# A minibinder against a bacterial N-acetylmannosaminyltransferase

The binder covered a largely helical surface near the C-terminus of a bacterial N-acetylmannosaminyltransferase, where tryptophans, prolines and aliphatic side chains lay among arginines and lysines. All structures were predicted, and the effect of each replacement was inferred from computation rather than measured.

Target sequence: MADRINICGAGVHPCTMREAVRRIVERAESGGPPVHVVTPNAHHVALLQDLESFREVYRTAWLSLPDGMSLVWASRLLGTPLPEKVSGIDLFQEVCAAAAGTGLRIFLLGGRRGAAEEAVRVMEARHPGLKIAGTHCPPVGFEDDPREAALAIDAVRDAAPHILFVALGAPKQELWMHENGERLGVPVSLGVGATFDFVAGMIRRAPKWMQESGLEWLYRAATEPRRLGKRYLVTTPRFIWLFAKQYVRRGGAVVQY

Starting binder, of 80 residues: DDDFAAYFAGYSRRTVLRILLREIARIVGGNPRLRREARAFLRRMIRRYRRRARDNGSDDDQALVYWVLEEFLRLLEASQ

In silico complex, binder last:
Amino acid sequence: MADRINICGAGVHPCTMREAVRRIVERAESGGPPVHVVTPNAHHVALLQDLESFREVYRTAWLSLPDGMSLVWASRLLGTPLPEKVSGIDLFQEVCAAAAGTGLRIFLLGGRRGAAEEAVRVMEARHPGLKIAGTHCPPVGFEDDPREAALAIDAVRDAAPHILFVALGAPKQELWMHENGERLGVPVSLGVGATFDFVAGMIRRAPKWMQESGLEWLYRAATEPRRLGKRYLVTTPRFIWLFAKQYVRRGGAVVQY
Amino acid sequence: DDDFAAYFAGYSRRTVLRILLREIARIVGGNPRLRREARAFLRRMIRRYRRRARDNGSDDDQALVYWVLEEFLRLLEASQ
Repeated sequence: MADRINICGAGVHPCTMREAVRRIVERAESGGPPVHVVTPNAHHVALLQDLESFREVYRTAWLSLPDGMSLVWASRLLGTPLPEKVSGIDLFQEVCAAAAGTGLRIFLLGGRRGAAEEAVRVMEARHPGLKIAGTHCPPVGFEDDPREAALAIDAVRDAAPHILFVALGAPKQELWMHENGERLGVPVSLGVGATFDFVAGMIRRAPKWMQESGLEWLYRAATEPRRLGKRYLVTTPRFIWLFAKQYVRRGGAVVQY
Repeated sequence: DDDFAAYFAGYSRRTVLRILLREIARIVGGNPRLRREARAFLRRMIRRYRRRARDNGSDDDQALVYWVLEEFLRLLEASQ
């Protein structure tokens, strides 16, 4: 794998979607030691500035894939271009498509109540031969409740999947994957944010022109203002500031986490 | 916590967002297809927010998002 590109502290692999999917499927088939995949966007870059435990997740990540056009554009301006955006929602769908007919077993953890089950129904209809090992939707705060934490771990372990998708939101999903990876024993785990909700049709994704124009943050803020408005309206300016600092200082010491 | 305030000391949140939106409006407004798409989206969302506010009222978080939508549309149309 080529060295990571440093984007405002986030190390990002310059992989195409096709290469990322191929590597994930091949790793899952090989059954080696557990690895985890991260998909940073501007919000994750902000978290890397603030949380040491989140930095450790990124330091040990097997793949780090750009889940935002802002990262792709920043990489181009820095002279170290990333080939394309590899969003968690697209990656989920492409991995499922590639896994269909292979015998690989997929588990979905998280999402809104009912989202994972509906996402399974949708993906099974699209891809005959897709094997789903199970789903589990833990309650809010489950990681702090010993009984619920054990139930989530047991659900995944009992299913023994090759690929685990974790939709608990950042930073929780990344921290949970990192903390529990060895215990779960799943070859490949990926944090995918709100992906199950999108695939289930419970929330709508930005139109393609907004995705390609780097306006997905505005769409999310506009369509879910109470939940996401402040988050995206704070993190976008912060990312631009961090990028400006890196751009002015290029050729100097820039920390990669 | 205070990192945002430290980076933008002396400026209101709306002032910082307006500066950002002005640049986005310049870029988007320079492409006729993107300009048309952005105008259509902004008008649709603003109508949705006006209807929702009329039926259910609005809180401070929704007001900031609504202001961003209106300000972006204003800046985009001013760039003609």

The binder's helices 1 and 2 faced the target's Pro237 and Trp241, helix 3 ran from the target's Trp209 to Ala222, and helix 4 crossed its Pro225, Arg226 and Leu233. Each design was built on the current lead, initially the starting binder, and compared with it.

## The polar rim and its neighbours

With Q62E, in helix 4, predicted binding became far stronger. The binder's Gln62 had rested against the target's Pro225 and Arg226, hydrogen bonding to the arginine. Glutamate, nearly identical in shape, kept that fit and formed a salt bridge, so charge complementarity probably supplied the gain. This design became the current lead.

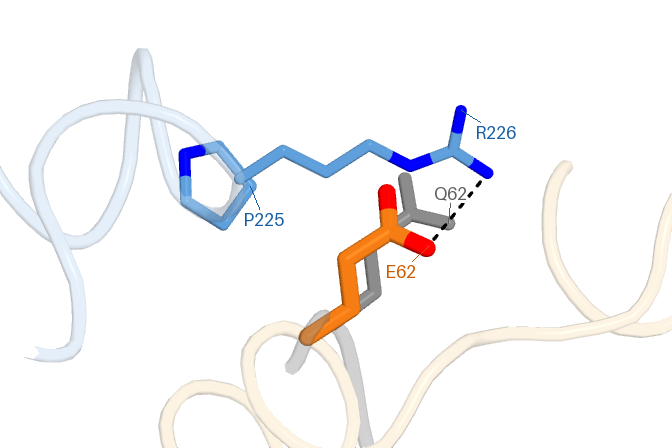
Q62E beside the target's Pro225 and Arg226, with the old side chain gray, the new one orange and target residues blue. The close-ups each come from a single predicted structure, whose polar contacts are dashed; only those that persist from model to model count as bonds in the text.

Carrying R33Q, in helix 3, the binder formed a weaker predicted interaction than the current lead. Its Arg33 had only grazed the target's Trp209, and glutamine made no lasting contact. So small a difference hardly explained the decline. Arginine was retained.

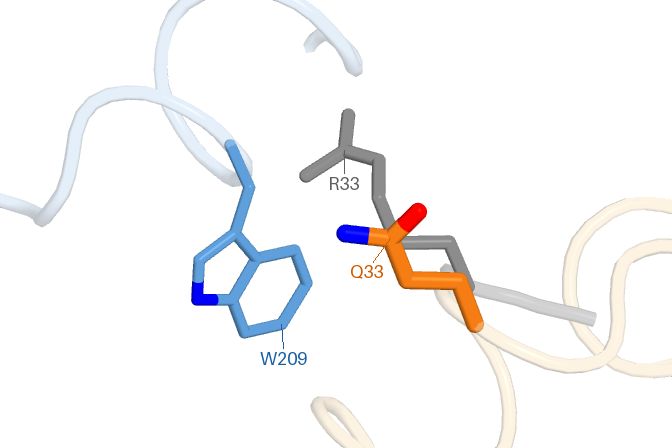
R33Q near the target's Trp209.

The D3Y variant was predicted to engage the target less strongly and was dropped. Asp3, in the binder's N-terminal loop, had formed a salt bridge with the target's Lys245, whereas neutral tyrosine found no partner. The binder's Asp59 also lost its bridge to the target's Arg226, and helix 2 contacts shifted, so the cost may not have been purely local.

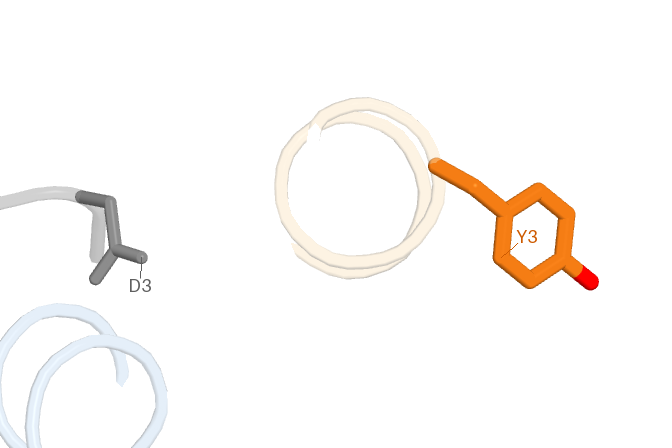
D3Y, with the old binder laid onto the new pose and no target residue close enough to draw.

Against the current lead, D3Y+V16I+V65E+F72Q came out far worse, with no reliable model of the complex, and was discarded. Besides the Asp3 salt bridge, it altered three hydrophobic contacts: the binder's Val16 with the target's Pro237, Val65 with Ala221, Pro225 and Leu233, and Phe72 with Leu218. Putting polar groups on the nonpolar face of helix 4 was plausibly costly, although no single replacement could be blamed.

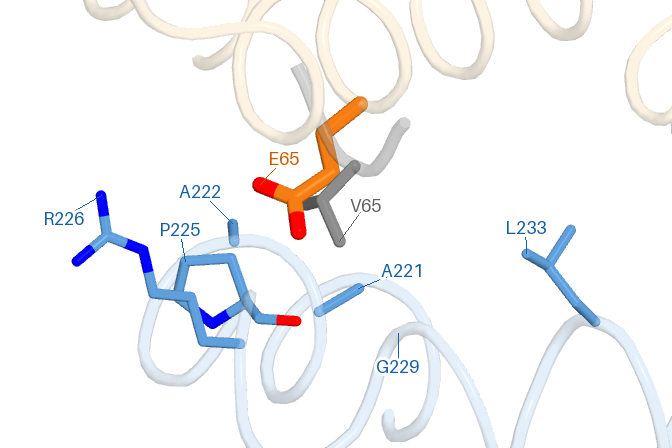
V65E among the target's Ala221, Ala222, Pro225 and Leu233.

For the R13Q variant, altered in helix 2, the predicted strength of binding grew. The binder's Arg13 had brushed the target's Lys230 and Val234, and glutamine lay just as lightly against Leu233 and Val234. Removing a positive charge near the lysine may have relieved repulsion. Although the binder's Val16 loosened from the target's Pro237, this became the current lead.

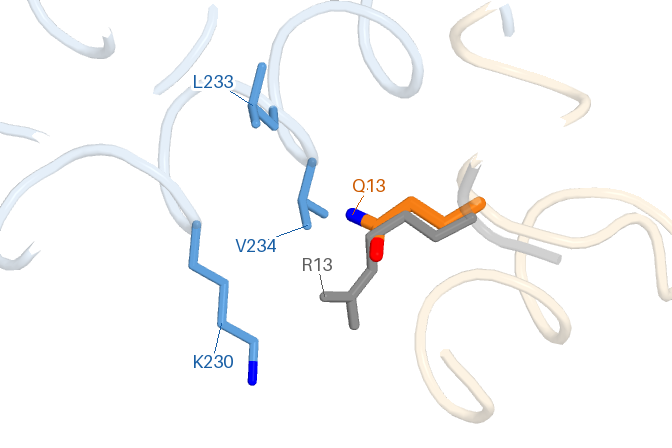
R13Q near the target's Lys230, Leu233 and Val234.

## Around the target's Pro237 and Trp209

When it came to F4Y+V16I+A38L+S58L, predicted binding improved. In helix 1, the binder's Phe4 had touched the target's Val234 and Pro237, whereas tyrosine met Pro237, Arg238 and Trp241. The binder's Ile16 restored firm contact with Pro237, its Leu38 reached Leu215 as well as Trp209, and loop position 58 stayed clear of the target. The binder's Asp2 also gained a salt bridge to Arg238, while helix 3 and 4 contacts with the target's Ala222 thinned. Fuller packing may have helped, but the credit belonged to the set, and all four were carried forward.

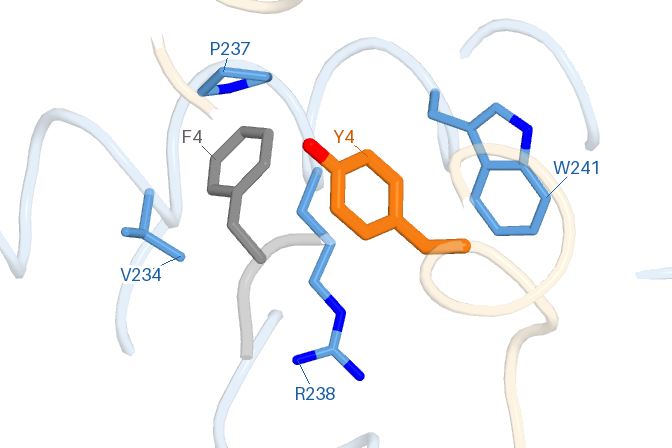
F4Y with the target's Val234, Pro237, Arg238 and Trp241, the old binder laid onto the new pose.

Carrying E37K, in helix 3, the binder roughly matched the current lead in predicted binding. Lysine lay against the target's Trp209 as glutamate had, suggesting that the sign of the charge mattered little here. The replacement was not adopted.

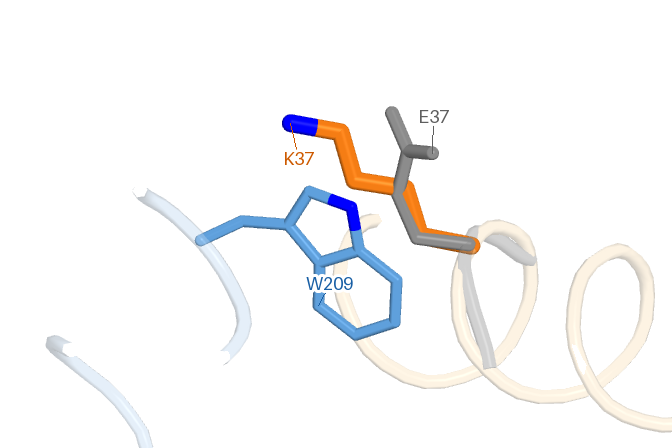
E37K against the target's Trp209.

The E37H variant likewise engaged the target about as strongly as the current lead in the prediction. Histidine preserved the contact with the target's Trp209, but its ring brought no evident advantage. Three quite different side chains had served equally, and the binder kept Glu37.

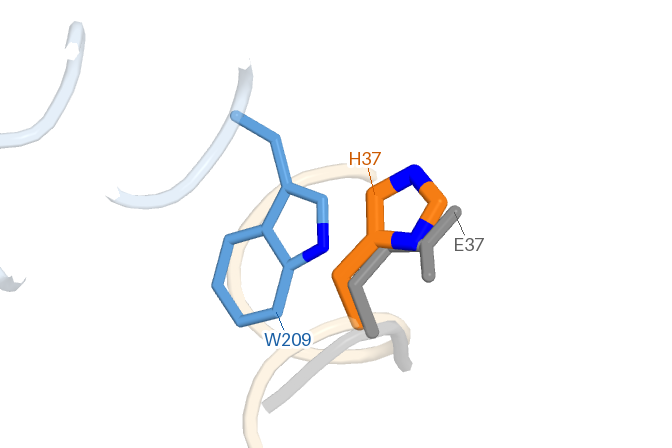
E37H against the target's Trp209.

Set beside the current lead, I16E was computed to bind less well. Isoleucine in helix 2 had covered the target's Pro237, a nonpolar ring with nothing to offer a carboxylate, and glutamate lost that contact. The binder's Tyr4 also left the proline, and its Asp2 parted from the target's Arg238 and Leu242. Isoleucine stayed.

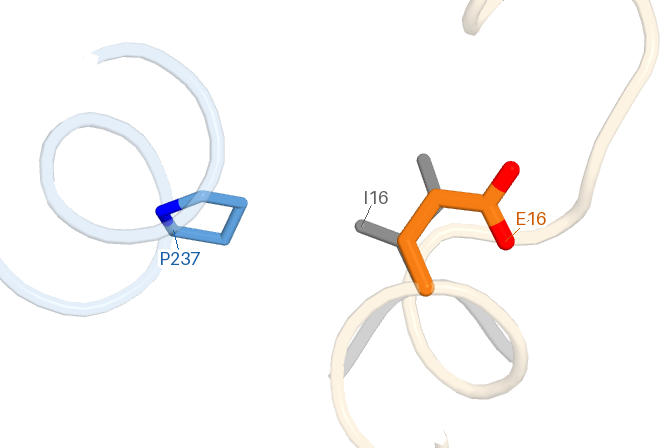
I16E beside the target's Pro237.

## The central face of helices 3 and 4

For the V65I variant, predicted binding held about steady. The binder's Val65 had met the target's Ala221, Ala222 and Pro225, and the extra carbon of isoleucine reached Leu233 too. However, contacts with the target's Trp209, Leu215 and Trp217 were lost elsewhere, perhaps cancelling the gain. Valine was kept.

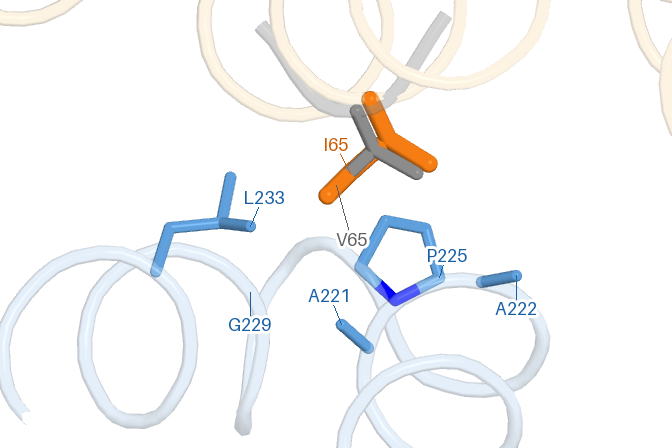
V65I among the target's Ala221, Ala222, Pro225 and Leu233.

With E37L+F41G+Y49I+V68I, predicted binding became far worse, and the complex could not be modelled with confidence. The binder's Phe41 had nestled among the target's Trp209, Met210, Leu218 and Tyr219, and its Tyr49 had hydrogen bonded to the backbone of Ala222. Glycine would leave a cavity and destabilize helix 3, while isoleucine could not supply that hydrogen bond. These were likelier causes than the replacements at positions 37 and 68, facing the target's Trp209 and Leu233, but none was isolated. The set was rejected.

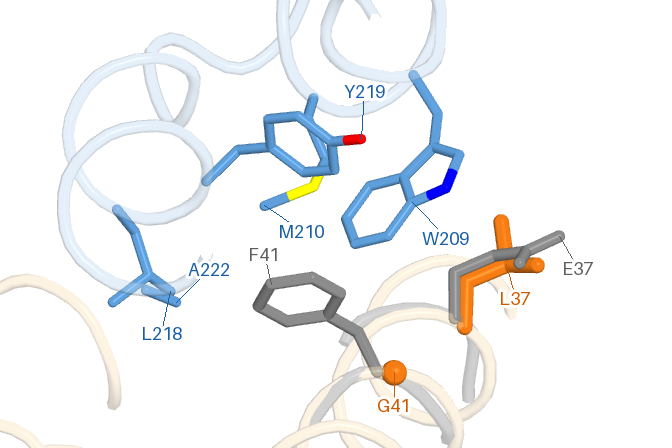
F41G+E37L, laid onto the earlier design's pose, with the target's Trp209, Met210, Leu218 and Tyr219.

## The target's Trp241 and the patch around Ala222

Carrying Y4K, the binder made a weaker predicted interaction. Its tyrosine had spanned the target's Pro237, Arg238 and Trp241, but lysine settled on none of them, and the binder's Asp3 and Phe8 also left Trp241. A flexible cation was probably a poor substitute for a flat ring beside an arginine. Tyr4 remained.

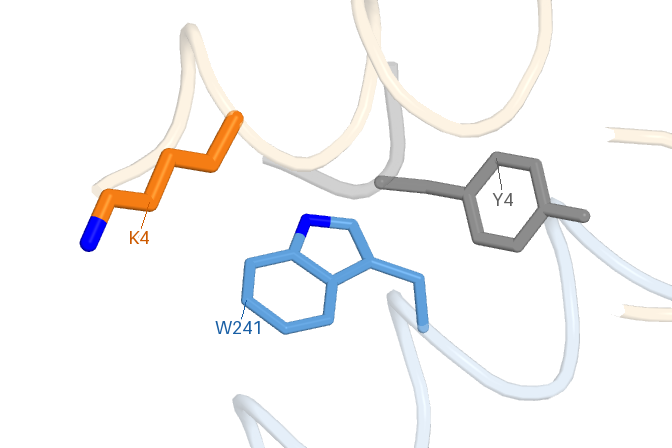
Y4K near the target's Trp241, with the old binder laid onto the new pose.

The Y7W variant, also altered in helix 1, was predicted to engage the target about as strongly as the current lead. Either ring leaned on the target's Trp241, and the larger one reached no new partner. The current lead was unchanged.

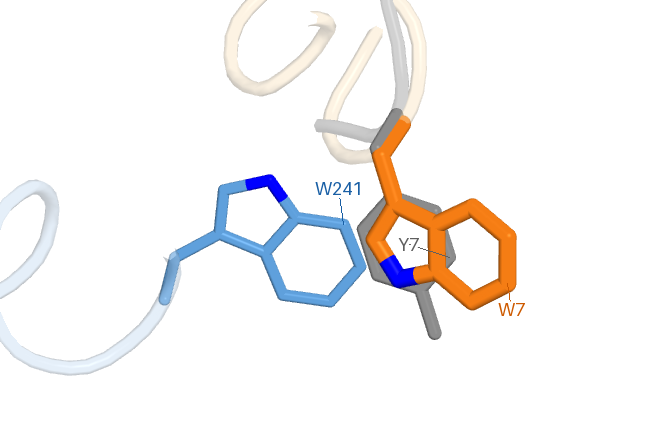
Y7W against the target's Trp241.

In the computed comparison, M45Q and the current lead were about equivalent. Glutamine in helix 3 touched the target's Ala222 as methionine had, and the binder's Arg48 gained a hydrogen bond to that alanine's backbone. The site apparently tolerated a polar side chain of similar length, but methionine was retained.

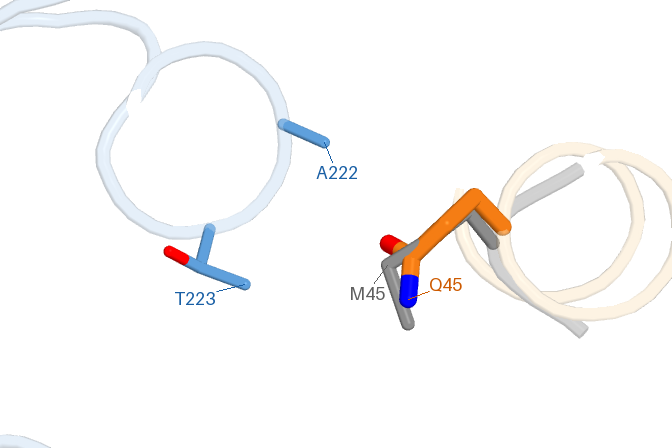
M45Q beside the target's Ala222 and Thr223.

For the F8V variant, the predicted strength of binding shrank. The binder's Phe8 had reached from helix 1 to the target's Trp241, and valine, although hydrophobic, seemed too short to do so. The binder's Leu34 also slipped from the target's Trp209. Phenylalanine stayed.

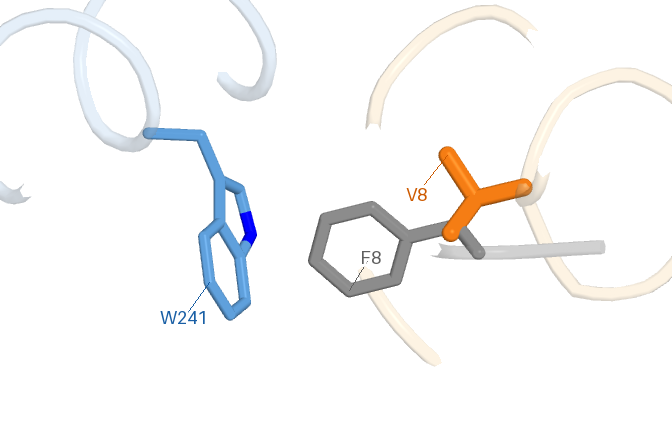
F8V near the target's Trp241.

When it came to F41R, predicted binding worsened. Phenylalanine had contacted the target's Trp209, Met210, Leu218 and Tyr219, of which arginine kept only Trp209. A charged group presumably fitted this hydrophobic cluster poorly, and the binder's Met45, which now reached Tyr219, did not compensate. Phe41 was kept.

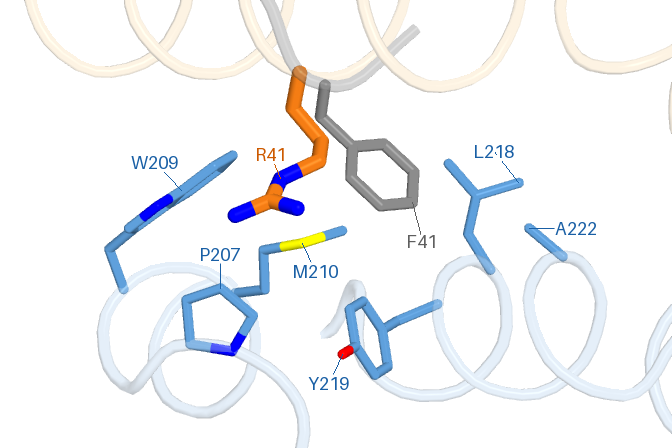
F41R among the target's Trp209, Met210, Leu218 and Tyr219.

## Helix 2 and the target's Ile240

Carrying L20A, the binder formed a stronger predicted interaction than the current lead. Its Leu20 had pressed against the target's Thr236, Pro237 and Ile240, whereas alanine touched only Pro237. The binder's Leu17 now reached that proline, and its Ile24 moved from the target's Trp217 to Ile240. The smaller side chain may have let helix 2 seat more comfortably, and it was adopted.

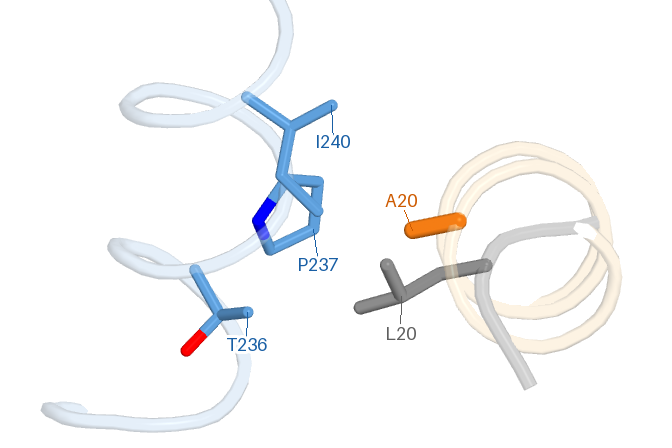
L20A beside the target's Thr236, Pro237 and Ile240.

## What this target wants

The best design overall carried F4Y+R13Q+V16I+L20A+A38L+S58L+Q62E. It was predicted to bind far better than the starting binder, with a confidently modelled interface.

Final sequence: DDDYAAYFAGYSQRTILRIALREIARIVGGNPRLRRELRAFLRRMIRRYRRRARDNGLDDDEALVYWVLEEFLRLLEASQ

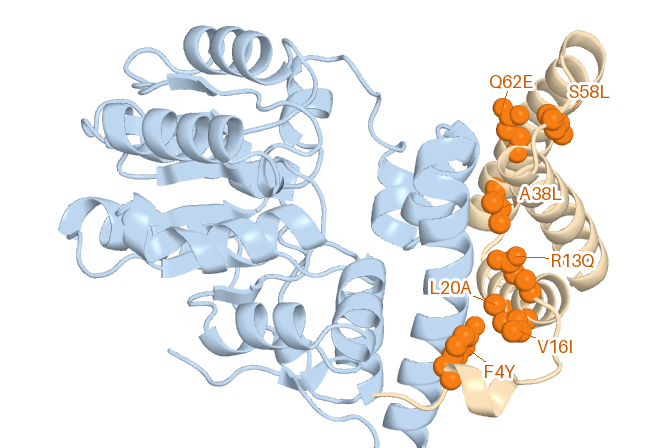
The final complex, with the target pale blue, the binder pale orange and side chains that differ from the start as orange spheres.

The predictions favored aromatic side chains at binder positions 4 and 8, against the target's Trp241, and at 41, in the cluster around its Trp209 and Tyr219. Facing the target's Pro237, they favored a hydrophobic residue at position 16 and a small one at 20. Binder positions 7, 37, 45 and 65 accepted the single replacements tried, without gain. The binder's Tyr49 and Phe72 held their contacts but were never tested alone.

At the basic rim, the predictions favored acids on the binder, above all Glu62 opposite the target's Arg226 and also Asp3 opposite Lys245, with glutamine preferred to arginine at position 13. Removing positive charge was no general rule, since the binder's Arg33 fared better than glutamine. The replacements to avoid were those that put a charge on a hydrophobic contact, shortened an aromatic anchor or gave up a salt bridge.